# Replacing residues in a minibinder against a tail assembly chaperone

The target is the Siminovitchvirus tail assembly chaperone, or possibly one domain of it.

Target sequence: MAKTKKVDAVKFVEENGFPEVGHFEEKKDLQKFYKQLDDVVLGEWIAIEGLEFKPCEDSEAINRMRMCMAILYLHFPKQPSAKKKAKYADYTMEQLMQMCLDNDVAVEYTESEQIMRMRTIMALRAAGHIEKA

Starting binder sequence: QNLADLRDISPDALDELIELKERFKDSGVLTTEQAEQKFFKFSKLSPDKQAKALEYLEDMADFKEADPDSPVSAEEITKILIKIAIKEEDLANQ

Modelled complex:
């Protein structure tokens, strides 16, 4: 409902301050909004909202990404377990090799255990045989 | 007898790296060849630098997935890995 017309984010912030949670119906509208703001203004948005923010001194680009994501999650909260980590560490190499044998997955041998494990996991995942325990 | 000489990557870090490579491939940021190349650059970093690289790569993957129009690219990934590696090299050379 926002109305579907384009919003001048700089002017909006000057006249109204930062949009409240609920102002944007979709993530893409918020993203188009904050893309118009520079890092200084984004930093002010972070500070006014009291958002958790870990500054990145090594990269201005990473720092901006972190600010944008903090603002995005304020308006569109991410589920605490929205990203399910694949738990490959729970598999022993013997289990992974048995899965390869059971499913006819070929993996090119290498002497490096860490590389061999990585190749084996990726091959099993690509073939659809490992995703969740 | 033969230990991996290129990589001292913990199992948890390896799991995170594998997942990040797939996320960047799925989002169209990296080809298969580029993903392999980034693995070798990552594996040359010290453990502390690997942890920092994983944080930054996670930030980039999250951002690209949230905003497909963002400027996250194979070049930006390479730049951050090189920046981390140069910082380590500069300290060692001083």
């Amino acid at each position: 409902m926002a109305k579907t017309k384009k919003v001048d984010a700089v002017k909006f912030v000057e006249e109204n301050g930062f949009p409240e949670v609920g102002h944007f119906e979709e993530k893409k509208d918020l993203q188009k909004f904050y893309k118009q703001l520079d890092d200084v203004v984004l930093g002010e948005w972070i500070a006014i909202e009291g958002l958790e923010f870990k500054p990145c001194e090594d990269s201005e680009a990473i720092n901006r990404m972190r600010m944008c994501m903090a603002i995005l999650y304020l308006h569109f909260p991410k589920q605490p377990s929205a990203k399910k980590k694949a738990k490959y560490a729970d598999y022993t190499m013997e289990q992974l090799m048995q899965m390869c044998l059971d499913n006819d997955v070929a993996v090119e041998y290498t002497e490096s255990e860490q590389i061999m494990r990585m190749r084996t996991i990726m091959a099993l995942r690509a073939a659809g045989h490992i995703e969740k325990a | 007898q033969n230990l991996a000489d290129l990589r001292d990557i913990s199992p948890d870090a390896l799991d995170e790296l594998i997942e990040l490579k797939e996320r960047f491939k799925d989002s169209g940021v990296l080809t298969t060849e580029q993903a392999e190349q980034k693995f070798f650059k990552f594996s040359k970093l010290s453990p502390d630098k690997q942890a920092k690289a994983l944080e930054y790569l996670e930030d980039m993957a999250d951002f690209k997935e949230a905003d497909p129009d963002s400027p996250v690219s194979a070049e930006e990934i390479t730049k951050i890995l090189i920046k981390i590696a140069i910082k380590e090299e500069d300290l060692a050379n001083q």

All structures and binding outcomes here are computed predictions rather than measurements.

## Glu58 to Trp, Met60 to Trp

Q: Do these two binder replacements reduce predicted binding?

A: Yes, greatly, and the starting design stays. Binder Met60 in helix 3 rests against target Ile62 and Met65, while binder Glu58 has no lasting contact. The mutant cannot be placed reliably on the target. Tryptophan may be too bulky, but neither replacement is tested alone.

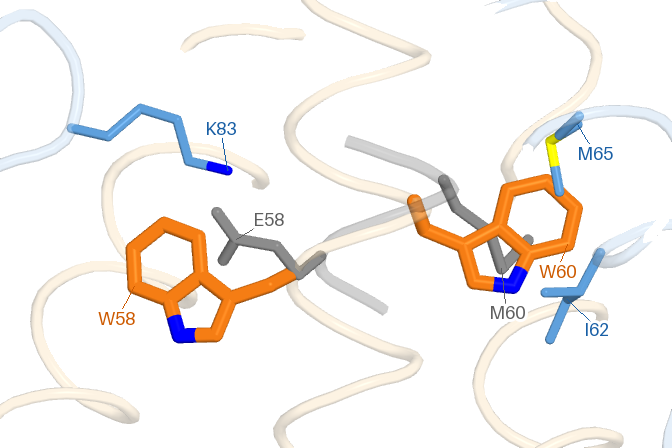
Met60 to Trp and Glu58 to Trp, with old side chains gray, new ones orange, and target Ile62, Met65 and Lys83 blue. Only one of the repeated predictions is pictured each time, with dashes for its possible hydrogen bonds; only those that persist from model to model count as bonds in the text.

## Asp12 to Gln

Q: Is the Asp12 to Gln mutant predicted to bind worse than the starting design?

A: No, they are comparable, and it is not kept. Binder Asp12 in helix 1 only grazes target Ala89, and glutamine finds no steady partner, so little seems to depend on this side chain here.

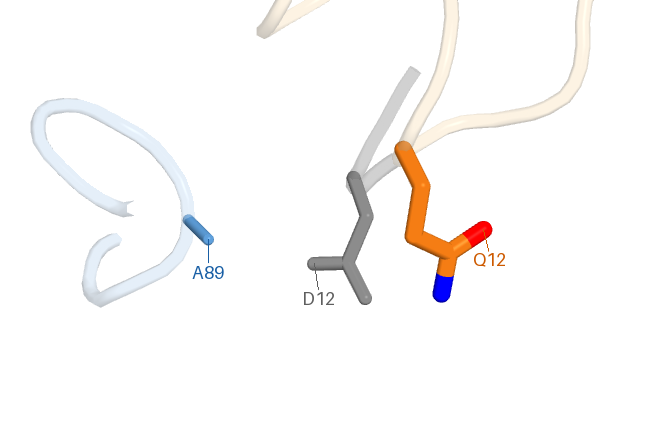
Asp12 to Gln beside target Ala89.

## Asp5 to Gly, Asp15 to Asn, Glu22 to Phe, Lys83 to Leu

Q: Do these replacements impair predicted binding?

A: No, they improve it, and all four carry forward. In helix 1, binder Phe22 meets target Met122 as well as Arg125, while binder Asn15 stays against target Tyr88 but loses aspartate's hydrogen bonds to the backbone there. In helix 4, binder Leu83 trades a hydrogen bond to the target's Asp58 backbone for contact with Asp58 and Ser59. Binder loop position 5 has no steady contact either way. Added nonpolar contact may help, though no single replacement can be credited.

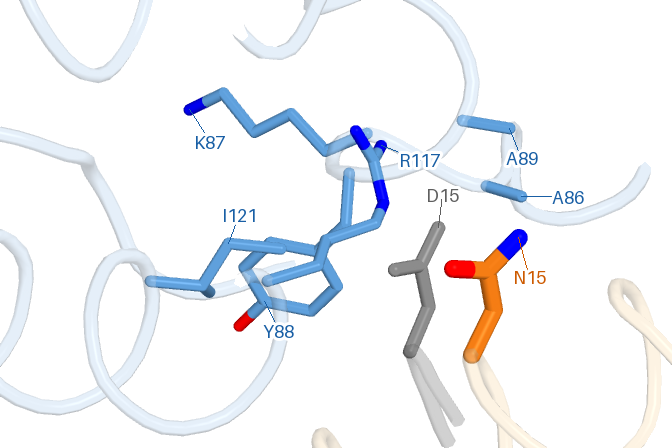
Asp15 to Asn near target Ala86, Lys87, Tyr88 and Ala89.

## Phe22 to Gln, Leu83 to Arg

Q: Does this mutant show higher predicted affinity than the best design so far?

A: No, it is comparable and is set aside. Binder Gln22 keeps target Arg125 but loses Met122, and binder Arg83 exchanges leucine's packing for a hydrogen bond to the target's Asp58 backbone. Either both positions tolerate long polar side chains or the effects cancel.

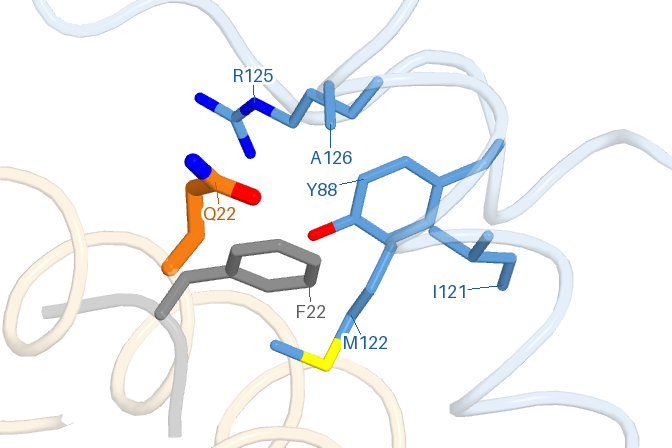
Phe22 to Gln near target Met122 and Arg125.

## Asn15 to Asp, Lys87 to Leu

Q: Does this pair reduce modelled binding?

A: Yes, sharply, so it is dropped. Binder Lys87, in a loop, forms a salt bridge with target Asp58, which leucine can touch but cannot complement in charge. Binder Asp15 keeps target Tyr88 and adds Ala86. Both the lost bridge and the new negative charge may contribute.

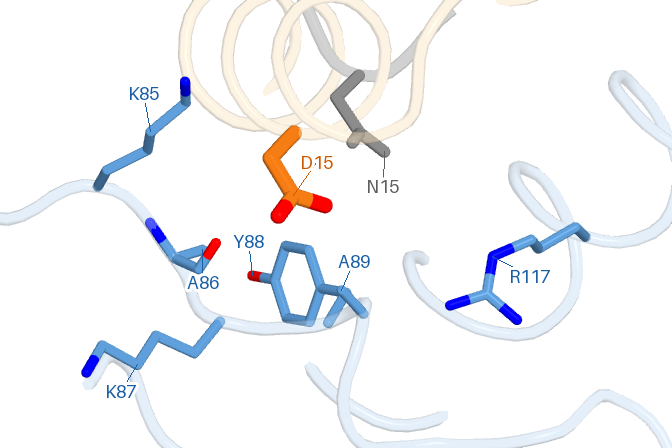
Asn15 to Asp near target Ala86, Tyr88 and Ala89.

## Phe22 to Glu, Phe63 to Gln

Q: Is this mutant expected to bind worse than the best design so far?

A: Yes, worse, and both phenylalanines stay. Binder Phe63 in helix 3 covers target Met65, Cys68 and Met69, whereas glutamine reaches only Met65. Binder Glu22 holds target Met122 but loses Arg125. A polar amide probably suits the sulfur-rich, nonpolar patch poorly, though either replacement could be responsible.

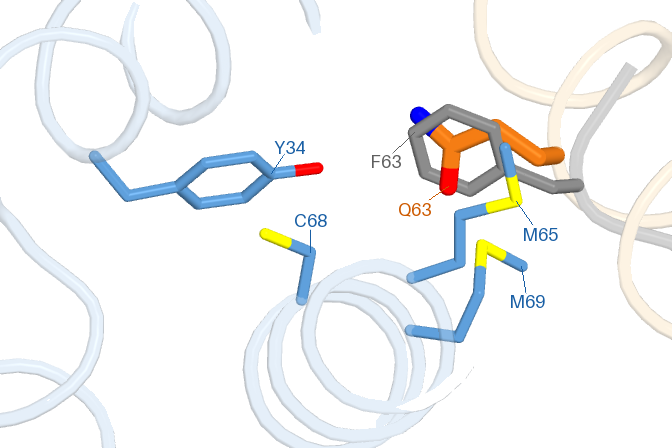
Phe63 to Gln near target Met65, Cys68 and Met69.

## Glu19 to Asp, Phe63 to Trp, Ala66 to Leu, Asp67 to Asn

Q: Do these replacements impair computed binding?

A: Yes, severely, and none is kept. Beforehand, binder Glu19 and Asp67 form salt bridges with target Arg125 and Lys35 respectively, and binder Phe63 and Ala66 share target Met69. The mutant yields no trustworthy bound arrangement, so crowding and weakened charge pairing are only possible explanations.

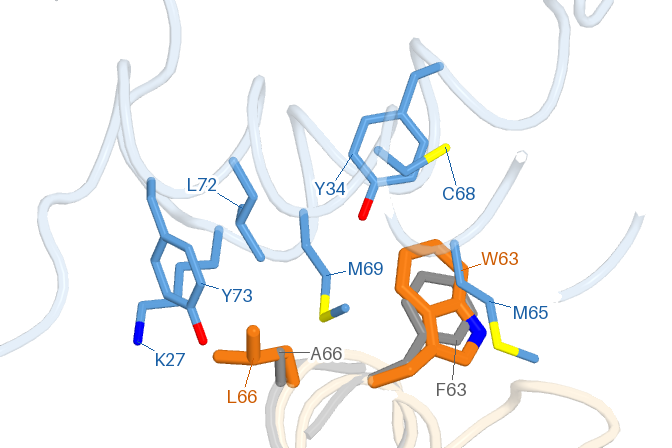
Phe63 to Trp and Ala66 to Leu with target Met65, Cys68, Met69 and Leu72.

## Ile9 to Ser, Leu14 to Gln, Asp26 to Trp, Lys87 to Asn

Q: Does this mutant show enhanced predicted affinity?

A: No, it is diminished, and the mutant is discarded. Binder position 9 loses its backbone hydrogen bond to target Gln114, and binder position 87 loses its salt bridge with target Asp58. None of the new residues makes a steady contact. The binder shifts, taking its Ile18 off target Tyr88, Met118 and Ile121, and fresh helix 1 contacts apparently fail to compensate.

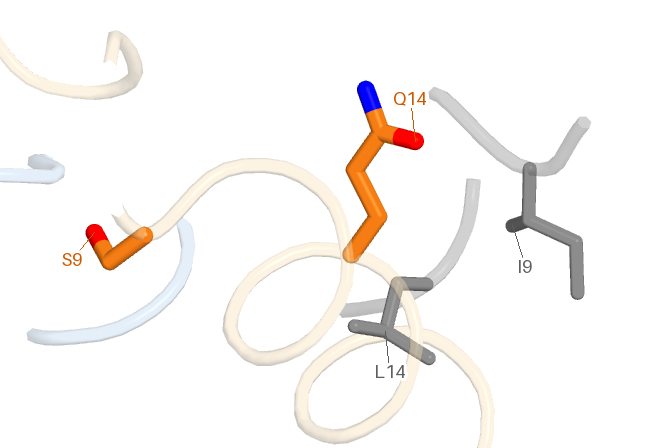
Leu14 to Gln and Ile9 to Ser, with the old binder overlaid on the new pose and no target residue near enough to draw.

## Phe63 to Met

Q: Does Phe63 to Met reduce predicted binding?

A: No, predicted binding holds, though phenylalanine is retained. Binder Met63 misses target Cys68 but still lies against Met65 and Met69. This suggests that a sizeable nonpolar side chain suffices, with or without a ring.

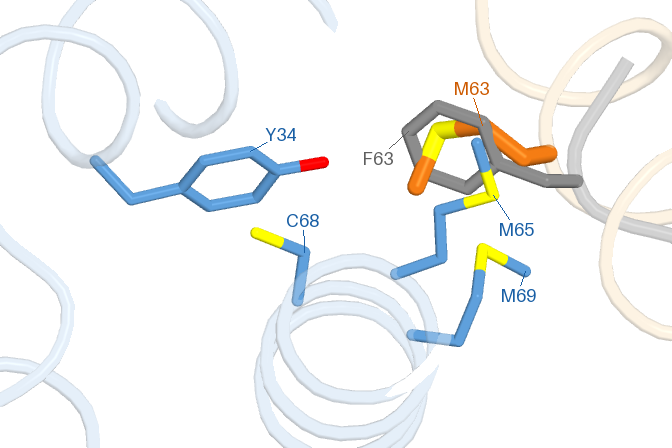
Phe63 to Met near target Met65, Cys68 and Met69.

## Asp69 to Trp

Q: Is the Asp69 to Trp mutant predicted to bind worse than the best design so far?

A: Yes, worse, so aspartate stays. Binder Asp69, in a loop, brushes target Lys35, and tryptophan only skims target Lys28, Gln31 and Lys35. These faint contacts explain little, though a negative charge may suit the nearby lysines.

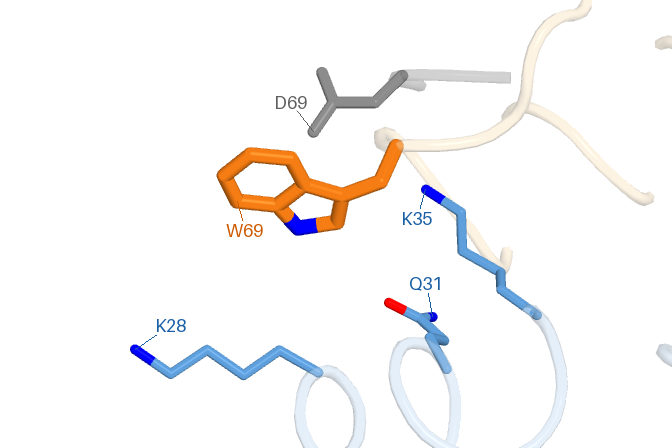
Asp69 to Trp near target Lys28, Gln31 and Lys35.

## Ile9 to Asp, Phe22 to Glu, Tyr56 to His, Ile80 to Leu

Q: Do these replacements impair modelled binding?

A: Yes, drastically, and all are dropped. Binder Tyr56 in helix 3 lies against target Cys56, Asp58 and Ile62 and hydrogen bonds to Asp58. Binder Ile9, Phe22 and Ile80 engage target Gln114, Met122 and Ile62 respectively. The mutant has no reliable placement, and the loss cannot be traced to one replacement.

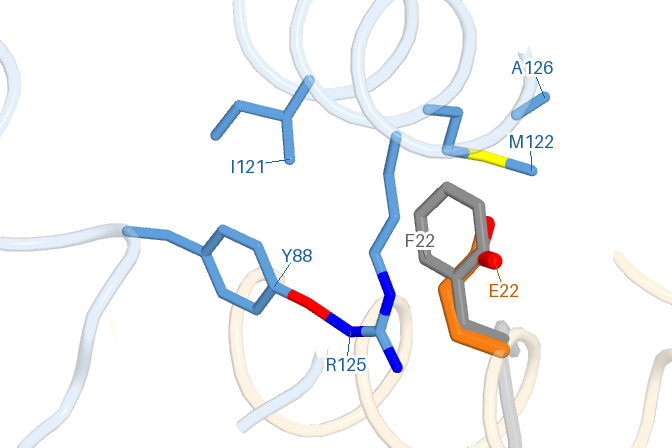
Phe22 to Glu, with the mutant overlaid on the earlier pose, near target Met122 and Arg125.

## Leu6 to Phe

Q: Does Leu6 to Phe enhance predicted affinity?

A: No, it is comparable, and leucine stays. This binder loop position gains a contact with target Gln114, but binder Lys52 loses its salt bridge with target Asp58, and binder Leu83 leaves target Ser59. The gain and losses may balance.

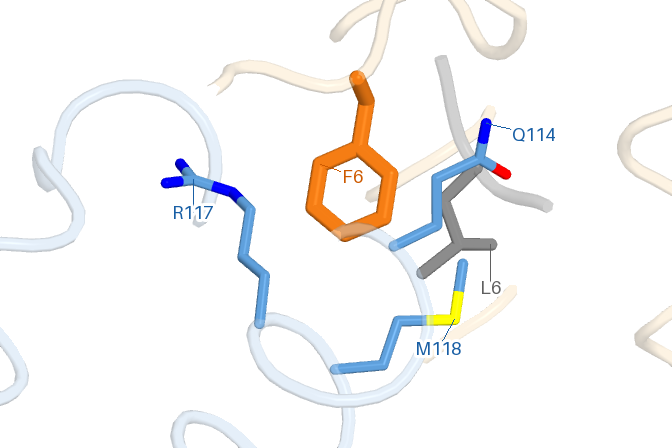
Leu6 to Phe, with the old binder overlaid on the new pose, near target Gln114, Arg117 and Met118.

## Lys21 to Leu

Q: Does Lys21 to Leu reduce predicted binding?

A: No, it greatly increases it, giving a new best design so far. Binder Lys21 in helix 1 touches target Met118 and Met122, while leucine touches only Met122. Elsewhere, binder Arg7, Leu14 and Asn15 gain contacts with target Gln114, Ala89 and Ala86 respectively. Leucine plausibly suits the methionine surface better, and removing a positive charge from an arginine-rich region may help the helix settle.

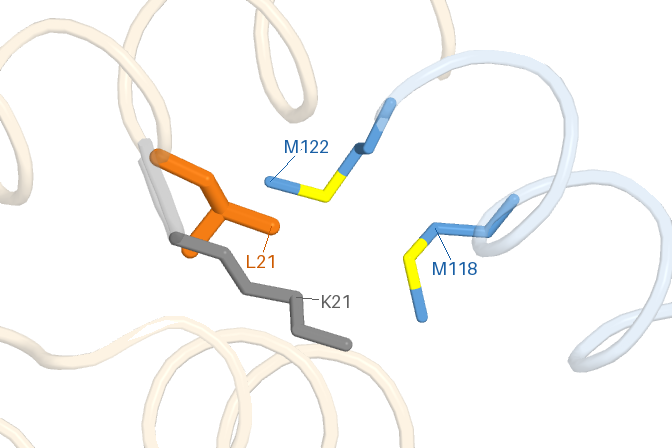
Lys21 to Leu beside target Met118 and Met122.

## Leu6 to Ile, Lys25 to Tyr

Q: Is this mutant expected to bind worse than the best design so far?

A: Yes, worse, and it is not kept. Binder position 6 remains peripheral. In helix 1, binder Tyr25 spreads over target Met122, Arg125 and Ala126, where lysine only grazes Met122. However, binder Leu14 loses target Ala89, and binder Asn15 loses its hydrogen bond to the target's Ala86 backbone. New bulk may unseat contacts farther along the helix.

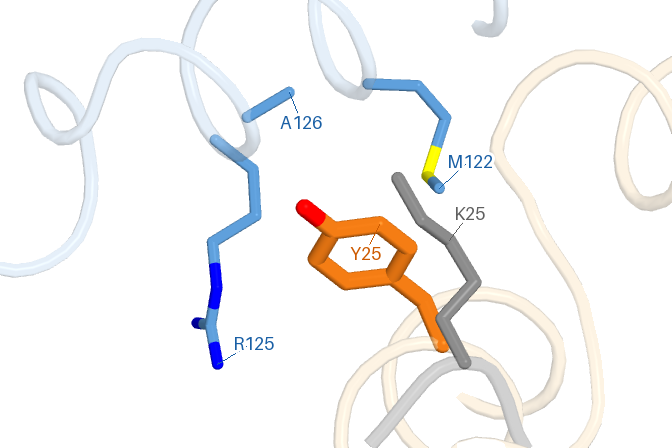
Lys25 to Tyr near target Met122, Arg125 and Ala126.

## Phe40 to Ile, Ile86 to Leu

Q: Does this pair impair computed binding?

A: No, it improves it, and both carry forward. Binder position 40 in helix 2 touches target Ile115 before and after, while binder position 86 in helix 4 has no steady partner. The contacts do not explain the gain.

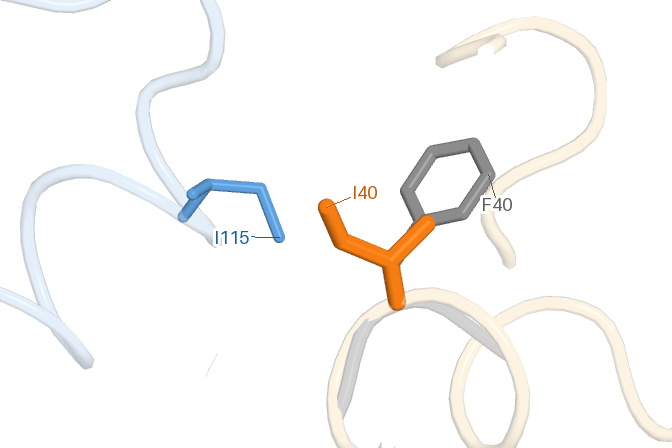
Phe40 to Ile beside target Ile115.

## Leu3 to Asp, Glu19 to Leu, Glu36 to Gln, Asp67 to Gln

Q: Does this mutant show higher predicted affinity than the best design so far?

A: No, it is much lower, and the mutant is dropped. Binder positions 19, 36 and 67 lose salt bridges with target Arg125, Arg119 and Lys35 respectively, and binder Leu19 cannot hydrogen bond to target Tyr88. Binder position 3 is marginal from the outset. The three neutralized positions still touch the target, suggesting that their charges matter collectively.

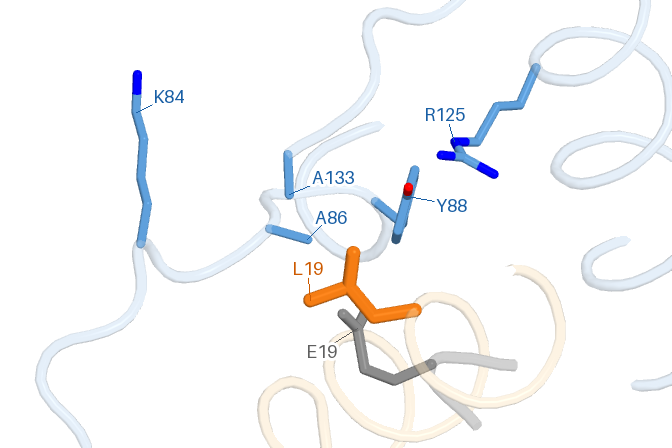
Glu19 to Leu near target Tyr88, Arg125 and Ala133.

## Asn15 to Asp

Q: Does Asn15 to Asp alone reduce predicted binding?

A: Yes, so asparagine stays. Binder Asn15 hydrogen bonds to the target backbone at Ala86, Tyr88 and Ala89. Aspartate loses the Ala86 bond, probably because its side chain cannot donate a hydrogen. The larger drop when it accompanies Lys87 to Leu hints that binder Lys87 also matters, although the parent designs differ.

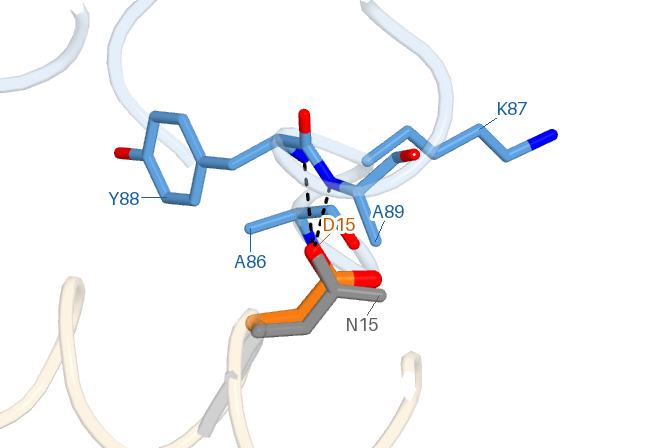
Asn15 to Asp near target Ala86, Lys87, Tyr88 and Ala89.

## Ile9 to Asp, Glu19 to Trp

Q: Is this mutant predicted to bind worse than the best design so far?

A: Yes, worse, and neither replacement is kept. Binder Asp9 gives up isoleucine's contact with target Gln114. Binder Trp19 lies against target Ala86, Tyr88 and Ala133 but forfeits the salt bridge with Arg125. The extra surface apparently cannot repay these losses.

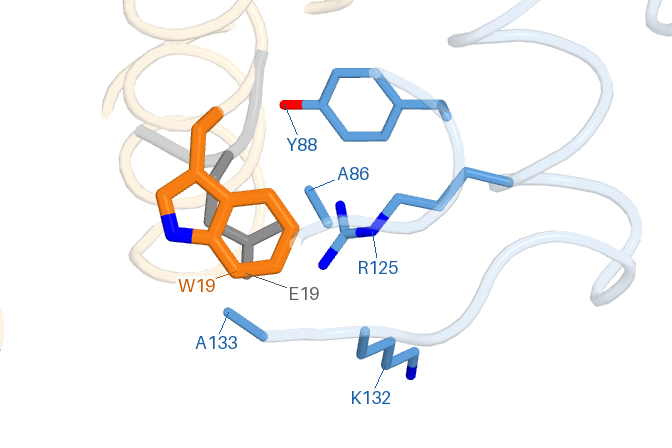
Glu19 to Trp near target Ala86, Tyr88, Arg125 and Ala133.

## What this target wants from a binder

The overall best design combines Asp5 to Gly, Asp15 to Asn, Lys21 to Leu, Glu22 to Phe, Phe40 to Ile, Lys83 to Leu and Ile86 to Leu. It is predicted to bind far better than the start, with a confidently modelled interface.

Final binder sequence: QNLAGLRDISPDALNELIELLFRFKDSGVLTTEQAEQKFIKFSKLSPDKQAKALEYLEDMADFKEADPDSPVSAEEITKILILIALKEEDLANQ

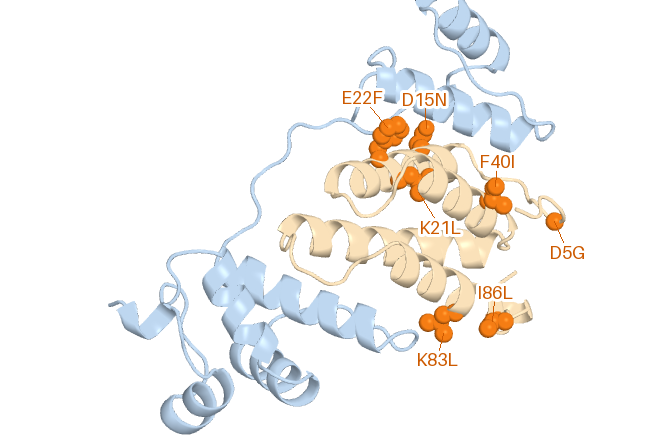
The final complex, with the target pale blue, the binder pale orange and side chains that differ from the start as orange spheres.

Along binder helix 1, the predictions favor nonpolar side chains at positions 18, 21 and 22, facing target Tyr88, Ile121 and Met122. Binder Leu21 is the clearest single gain, while position 22 also accepts glutamine in one pairing. At binder position 15, asparagine is favored over aspartate for bonding to the target backbone.

In binder helix 3, Tyr56, Met60 and Phe63 cover the target's Ile62, Met65 and Met69 patch, with methionine a comparable choice at binder position 63. Around the nonpolar contacts, the predictions favor complementary charges: binder Glu19, Glu36, Asp67 and Lys87 opposite target Arg125, Arg119, Lys35 and Asp58. That evidence comes from combined replacements.

The predictions argue against removing those salt bridges, making the nonpolar contacts broadly polar, or adding bulk merely to touch more surface. Every mutant that introduces tryptophan fares worse.